A helix-borne phenylalanine is the landmark of this site on the DUF1566 domain-containing protein from an unclassified Shewanella. A 63-residue minibinder was modelled against that helix, a serine-rich loop and nearby strands. All structures and binding effects here are computed estimates that only experiments could confirm.

Target sequence: MNQMKIRTTYIALISLSLNLSIPVNAFNKCDYGDILEKTVTPQFKIQSEGTFKQESANLVWSRCVLGQSWDGKQCLGRALKLNLDDINRHLVRYEQQAELKWRLPTSFELENLYYSICSSHSLENILLPNFSAKYLWTSSKSSGLTPYYLNFTNGYLGLCEQSKCKFNVLLVASTI

Starting binder: MLDLKGKTYDEVLQILDQRGFIIRVRMPSPRERFFNLFDKEGREVARLRAVFENERVESAELQ

This is the structural model for those sequences.
């Protein structure tokens, strides 16, 4: 007498049907509150020269921090950590790339980039493959002219005097 | 009275810093910022919500 055969068959069929469900795909790093209810993804366009465009902001971002070069798939070379004073020397070299005026992002721009990608590990990996930089310089300054940096792992701004810290640099350019 | 309309994000940070606040910023959306303001003892004493248009404050309010 096998009542369990009927129950087992039902459970097996139900399990197979549920295998197409993806109930746990909304793992977010961000603490946005209601981010899942107001999912607005800025449009990003990959460029062919190790850059991507952020359409909503009319910005082009380098995919590599200073010191690295795009090889067609990822950023290679040593990610430089620089005092803010040393960055201008490297900007001159970058002005020839993609014929854009490369600069430090403002805190606002860098925060927007962080929050645009922090909810999607796949989007972050697409735009910034193998990105490992933690602290990024901004062009923003306190009232005492102390530079702001962004912690790119949590989105918080911090202050450090430009001679005391060495951080990575991700460059941006305005398209207009 | 604090009038922030038309200020850039950087100007808002500087205004708040000049008033002696320790600032933590939260971003609920690309155009919104909450500025959580702390005194020197680390107590949250105010929260400012600002909405930005063209990188300038469109509206701002204390919470």
């Amino acid at each position: 007498m096998n009542q369990m055969k009927i129950r087992t068959t039902y459970i097996a069929l139900i399990s197979l049907s549920l295998n197409l469900s993806i109930p746990v795909n909304a793992f977010n790093k961000c603490d946005y509150g209601d981010i899942l209810e107001k999912t607005v993804t800025p449009q990003f366009k990959i460029q062919s020269e190790g850059t991507f465009k952020q359409e909503s902001a009319n910005l082009v971002w380098s995919r590599c921090v200073l010191g690295q070069s795009w090889d067609g798939k990822q950023c290679l070379g040593r990610a430089l950590k620089l005092n803010l004073d040393d960055i201008n020397r490297h900007l001159v070299r970058y002005e020839q790339q993609a014929e854009l005026k490369w600069r430090l992002p403002t805190s606002f721009e860098l925060e927007n980039l962080y929050y645009s990608i922090c909810s999607s590990h796949s989007l972050e990996n697409i735009l910034l493959p193998n990105f490992s930089a933690k602290y990024l310089w901004t062009s923003s300054k306190s009232s005492g002219l102390t530079p702001y940096y962004l912690n790119f792992t949590n989105g918080y701004l911090g202050l450090c005097e430009q001679s005391k810290c060495k951080f990575n640099v991700l460059l941006v350019a305005s398209t207009i | 009275m604090l009038d922030l309309k038309g200020k850039t994000y950087d100007e808002v940070l500087q205004i708040l810093d000049q008033r002696g606040f320790i600032i933590r910023v939260r971003m609920p959306s690309p155009r919104e910022r909450f500025f959580n303001l702390f005194d020197k003892e680390g107590r949250e004493v105010a929260r400012l919500r600002a909405v930005f248009e063209n990188e300038r404050v469109e509206s701002a309010e204390l919470q």

Each variant was built on the template, the best design up to that point, initially the starting binder.

## L13Y and F52L

Binder Leu13, in the first helix, rested against target Tyr148, and binder Phe52, in the third strand, against target Phe108. With both replaced, the binder was predicted to bind far worse. No reliable pose emerged, so the contacts could not explain the loss.

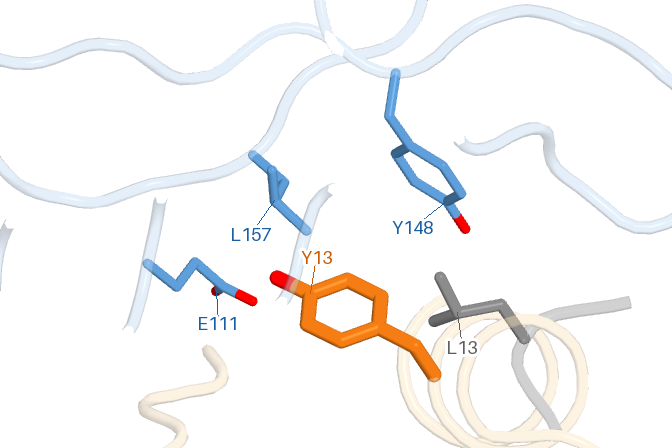
L13Y, with the old side chain gray, the new one orange, and target Glu111, Tyr148 and Leu157 blue. The close-ups each come from a single predicted structure, whose polar contacts are dashed; the discussion ignores those that don't recur across predictions.

## D10S and P30E

The binder's helical Asp10 hydrogen-bonded to target Ser140, while its loop residue Pro30 grazed target Phe108 and Asn112. The computed call on replacing both was strongly unfavorable. The binder could not be placed confidently; a lost hydrogen bond or a misplaced charge may have been responsible.

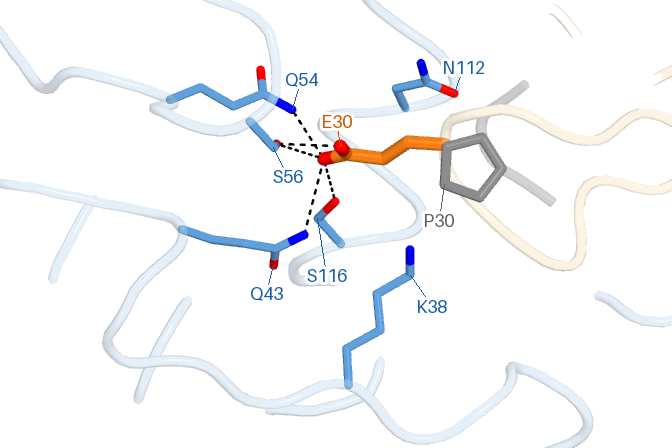
P30E among target residues including Gln43, Asn112 and Ser116.

## Q14E and D17E

On the binder helix, Gln14 hydrogen-bonded to the backbone of target Lys141 and lay against Ser142 and Ser143. Binder Asp17 hydrogen-bonded to the backbone and side chain of target Ser143. With glutamate at both positions, binding was expected to fall sharply relative to the template. No dependable pose was found, perhaps because the polar groups no longer matched the target loop.

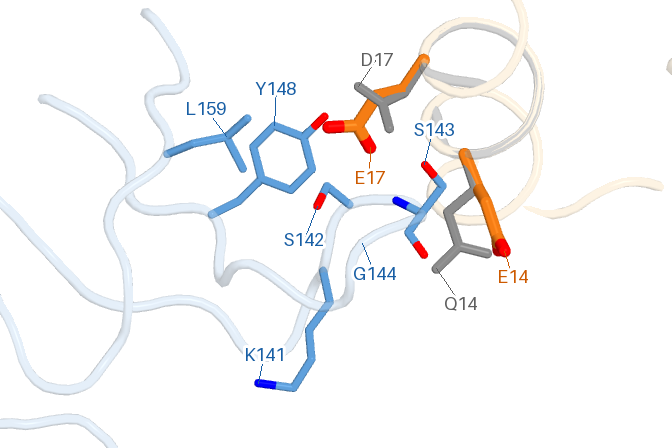
Q14E and D17E laid onto the earlier design's pose, beside target Lys141, Ser142 and Ser143.

## D17E

This variant lengthened only binder Asp17, the partner of target Ser143. The replacement pushed predicted binding downward. Glu17 leaned on target Ser142 and lost the hydrogen bonds to Ser143, suggesting that its extra carbon carried the carboxylate out of position. The previous pair fared worse still, so Q14E probably added harm there.

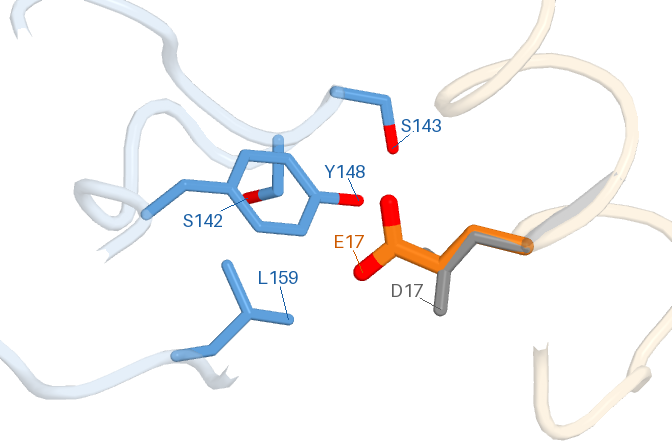
D17E near target Ser142 and Ser143, with the old binder laid onto the new pose.

## Q18L and R33T

The binder's helical Gln18 touched target Ser143. Its Arg33, in the second strand, lay on target Phe108, hydrogen-bonded to that residue's backbone and to Asn112, and formed a salt bridge with Glu111. Set against the template, the variant was a far weaker predicted binder. It had no trustworthy pose. Short, uncharged threonine probably could not maintain arginine's network, although Q18L may have contributed.

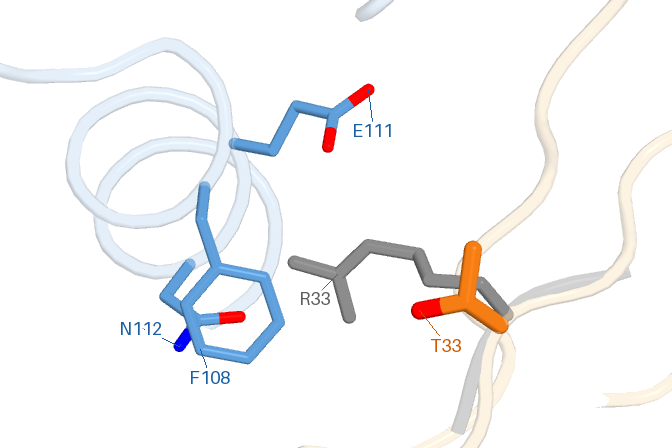
R33T laid onto the earlier design's pose, with target Phe108, Glu111 and Asn112.

## Y9W and M27T

The binder's helical Tyr9 contacted target Ser107 and Phe108 and hydrogen-bonded to Glu111; its loop residue Met27 lay across target Glu111, Asn112 and Tyr115. With these replacements, the design was predicted to bind far worse. Its placement was uncertain. Tryptophan's bulk and threonine's short reach were both plausible causes.

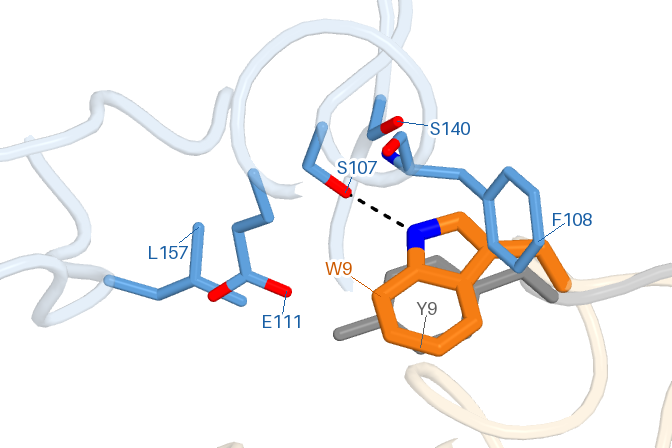
Y9W beside target Ser107, Phe108 and Glu111.

## F52I

Binder Phe52, which met target Phe108, was replaced alone. The predicted effect on binding was unfavorable. Ile52 still touched Phe108, so a flat aromatic ring may suit that partner better than a smaller, branched side chain.

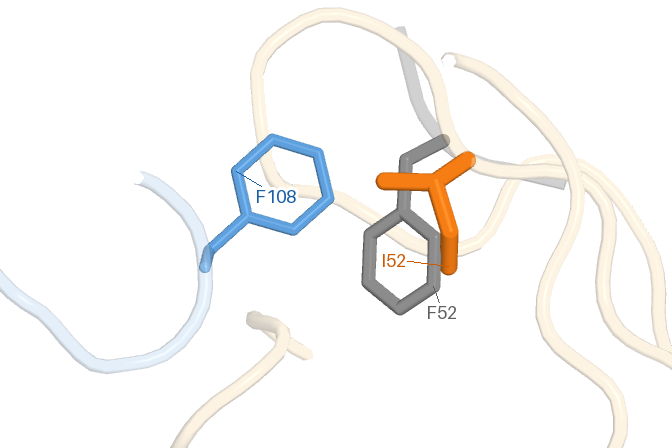
F52I next to target Phe108.

## R26N

Arg26, in the binder's first strand, formed a salt bridge with target Asp31. With asparagine there, binding was expected to stay about level, and the template was retained. The pose shifted and Asn26 only brushed target Tyr156. The salt bridge apparently added little, as is common when water competes for charged groups.

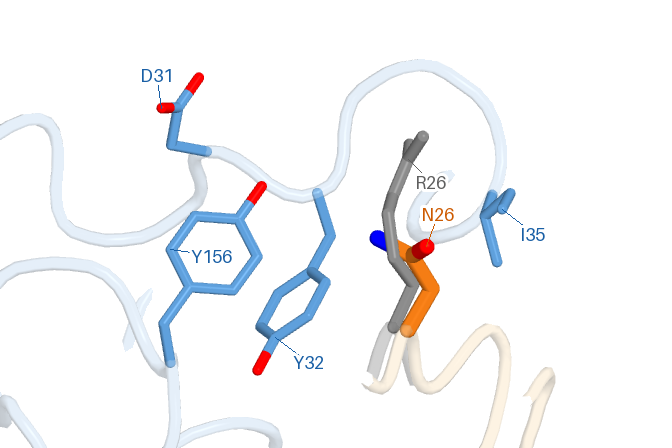
R26N with target Asp31, Tyr32, Ile35 and Tyr156.

## M27I

Binder Met27, in the loop over target Glu111, Asn112 and Tyr115, became isoleucine. This pushed predicted binding upward, and the variant became the template. In a shifted pose, Ile27 kept Glu111 and Tyr115 but left Asn112, and binder Gln18 lost target Ser143. A less flexible hydrophobic side chain may have seated the loop better, though the contacts alone did not explain the gain.

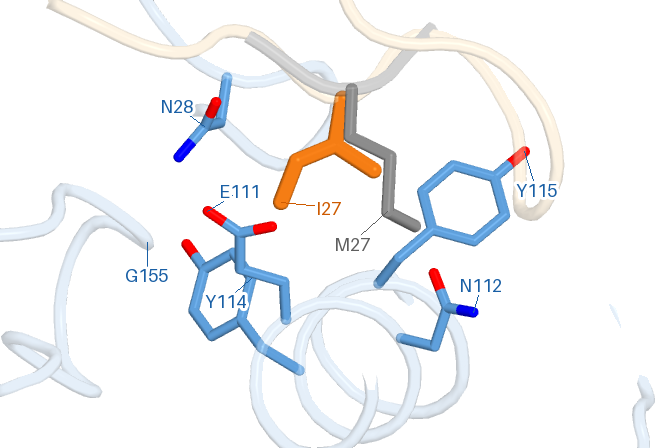
M27I near target Glu111, Asn112 and Tyr115, with the old binder laid onto the new pose.

## S29G

Ser29, in the same binder loop, made only glancing contact with target Tyr115. Set against the new template, the glycine variant was a roughly equivalent predicted binder and was not kept. The pose moved, and Gly29 skimmed target Asn112 and Tyr115, suggesting that the serine side chain contributed little.

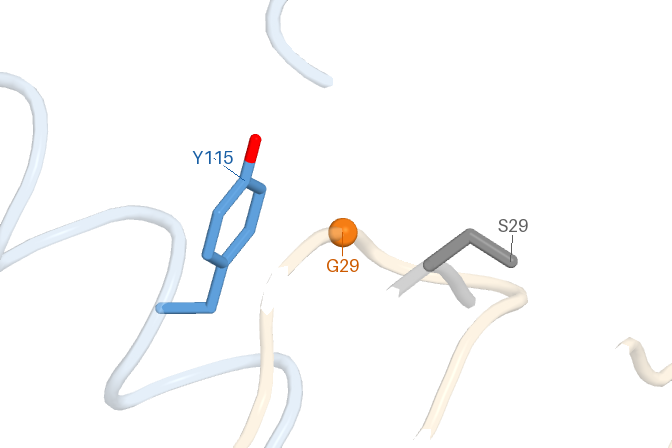
S29G beside target Tyr115.

## I22V

Ile22, in the binder's first strand, had no stable target contact. With valine there, the binder was predicted to bind about equally well, and the template stood. Despite a shift in pose, Val22 also stayed clear of the target, which probably made the lost methyl group unimportant.

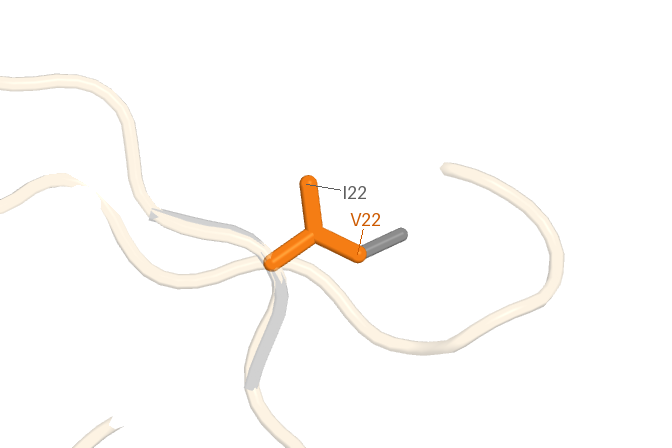
I22V, with the old binder laid onto the new pose and no target residue close enough to draw.

## R24Y and P30A

Binder Arg24, in the first strand, lay against target Tyr156. In this template, binder Pro30 rested on target Tyr115 and made a backbone hydrogen bond to Asn112. The computed call on the pair was unfavorable. The pose shifted, Tyr24 found no lasting partner, and Ala30 kept only the backbone bond. Lost packing at either target tyrosine could account for the decline.

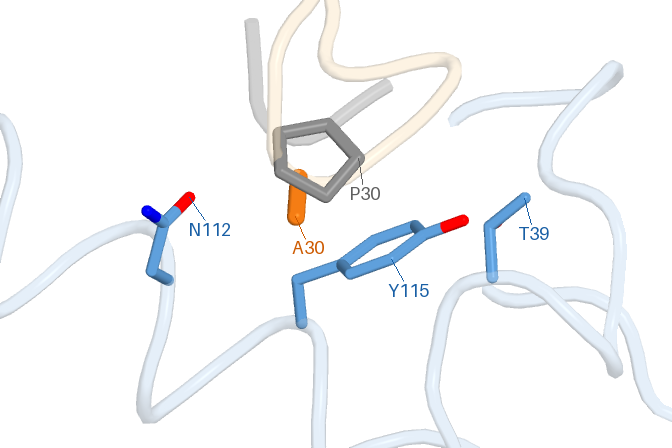
P30A with target Thr39, Asn112 and Tyr115.

## F21I

Binder Phe21 sat in a loop without any persistent target contact. Once it became isoleucine, binding was expected to decrease. Ile21 also lacked such contact, leaving no direct explanation. Since the pose moved, the ring may have supported the binder's own shape.

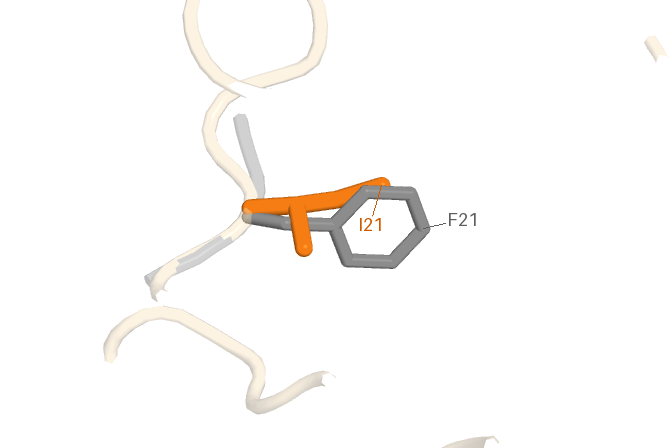
F21I, with the old binder laid onto the new pose and no target residue within drawing range.

## P30F and E55N

Binder Pro30 met target Asn112 and Tyr115, while binder Glu55, in another loop, touched target Phe108 near the like-charged Glu109. Replacing both moved predicted binding essentially nowhere, and the template stayed. In the shifted pose, Phe30 kept the backbone bond and covered target Asn112, Tyr115 and Ser116, and binder Ile27 gained a backbone hydrogen bond to target Asn28. Binder Asn55 shed the charge but scarcely reached Phe108, so gains and losses may have cancelled.

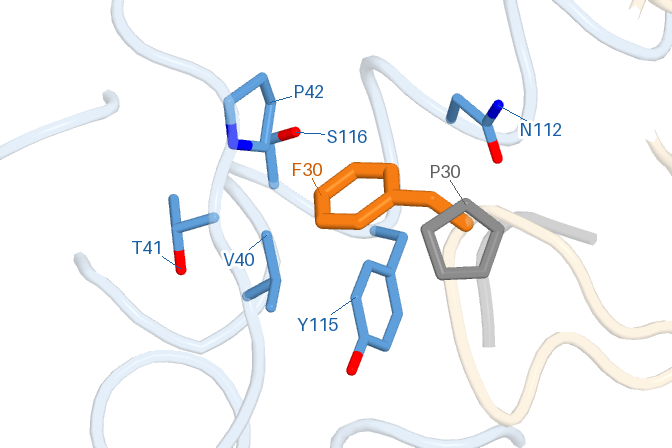
P30F near target Asn112, Tyr115 and Ser116.

## Y9Q and P30L

Binder Tyr9 contacted target Ser107, Phe108 and Glu111, and binder Pro30 contacted target Asn112 and Tyr115. This variant was a stronger predicted binder than the template and took its place. Gln9 hydrogen-bonded to Ser107 as well as Glu111 and still touched Phe108. Leu30 kept the backbone bond and pressed against Asn112 and Tyr115. As the pose shifted, binder Val25 reached target Leu157, and binder Arg26 reached target Tyr156. Better polar pairing and broader packing may both have helped, but neither replacement was tested alone.

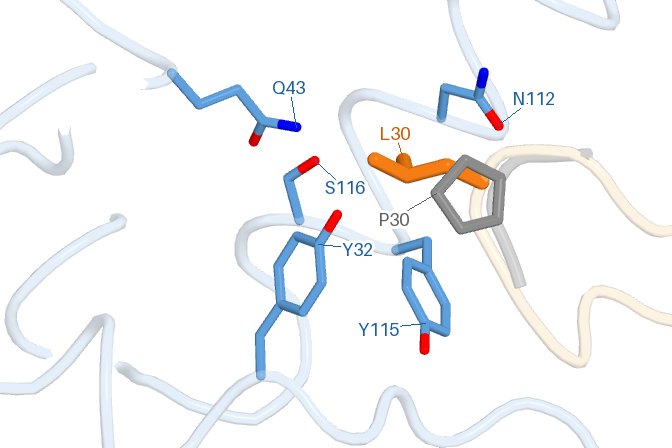
P30L beside target Asn112, Tyr115 and Ser116.

## D17N

Binder Asp17, still hydrogen-bonded to the backbone and side chain of target Ser143, became its neutral amide. With this replacement, the binder was predicted to bind far worse. Asn17 touched target Ser142 and Ser143 and kept the backbone bond but lost the side-chain one, and binder Gln14 lost its packing against those serines. Given the earlier glutamate result, this position seemed to need both a carboxylate and a short reach.

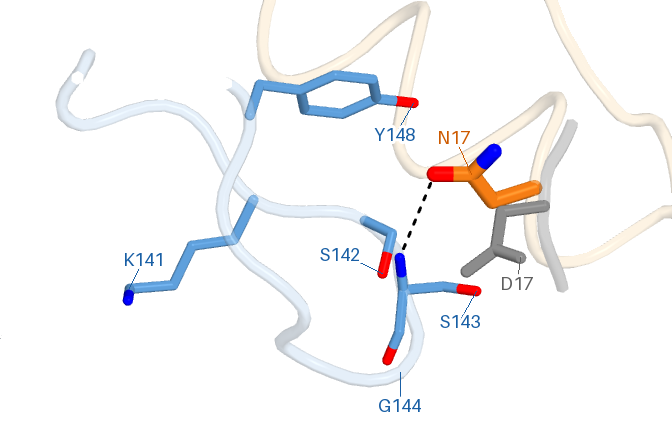
D17N against target Lys141, Ser142, Ser143 and Gly144.

## D17F and F52W

Larger aromatic residues replaced binder Asp17, at target Ser143, and binder Phe52, at target Phe108. The computed call was strongly unfavorable. No convincing pose remained. Phenylalanine cannot supply aspartate's hydrogen bonds, a likely cause, although tryptophan may also have crowded Phe108.

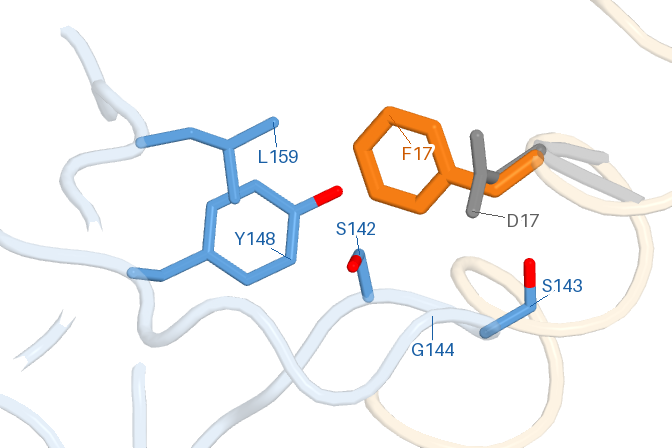
D17F laid onto the earlier design's pose, near target Ser142, Ser143 and Tyr148.

## The final design and the target's preferences

The best design carried Y9Q, M27I and P30L. It was predicted to bind far better than the starting binder, with a confidently modelled interface.

Final binder: MLDLKGKTQDEVLQILDQRGFIIRVRIPSLRERFFNLFDKEGREVARLRAVFENERVESAELQ

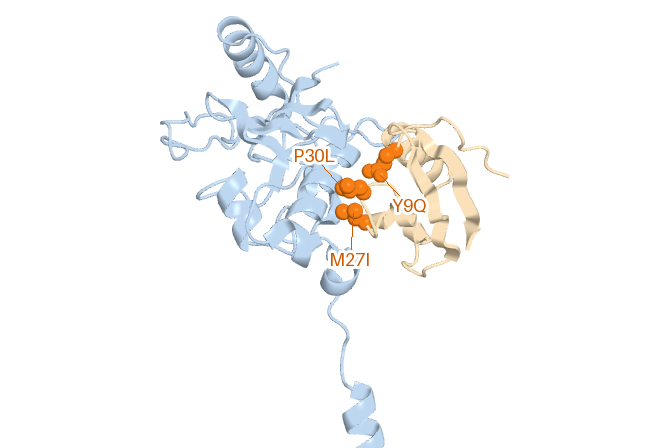
The final complex, with the target pale blue, the binder pale orange, and the Y9Q, M27I and P30L side chains as orange spheres.

At the target's serine-rich loop, the predictions favored precisely placed polar groups: aspartate at binder position 17, probably supported by Gln14. Against target Phe108, they preferred phenylalanine to isoleucine at binder position 52. Binder Asp10 at target Ser140, Leu13 at target Tyr148, Arg24 at target Tyr156 and Arg33 across the target helix also appeared worth keeping, though each was changed only in a pair.

Near target Tyr115, the predictions favored branched hydrophobic side chains: isoleucine at binder position 27, and leucine at 30 when paired with a hydrogen-bonding glutamine at 9, facing target Ser107 and Glu111. Binder positions 22, 26 and 29 tolerated the replacements tried. The predictions argued against lengthening or neutralizing binder Asp17, and against assuming that a residue outside the interface, such as binder Phe21, is free to change.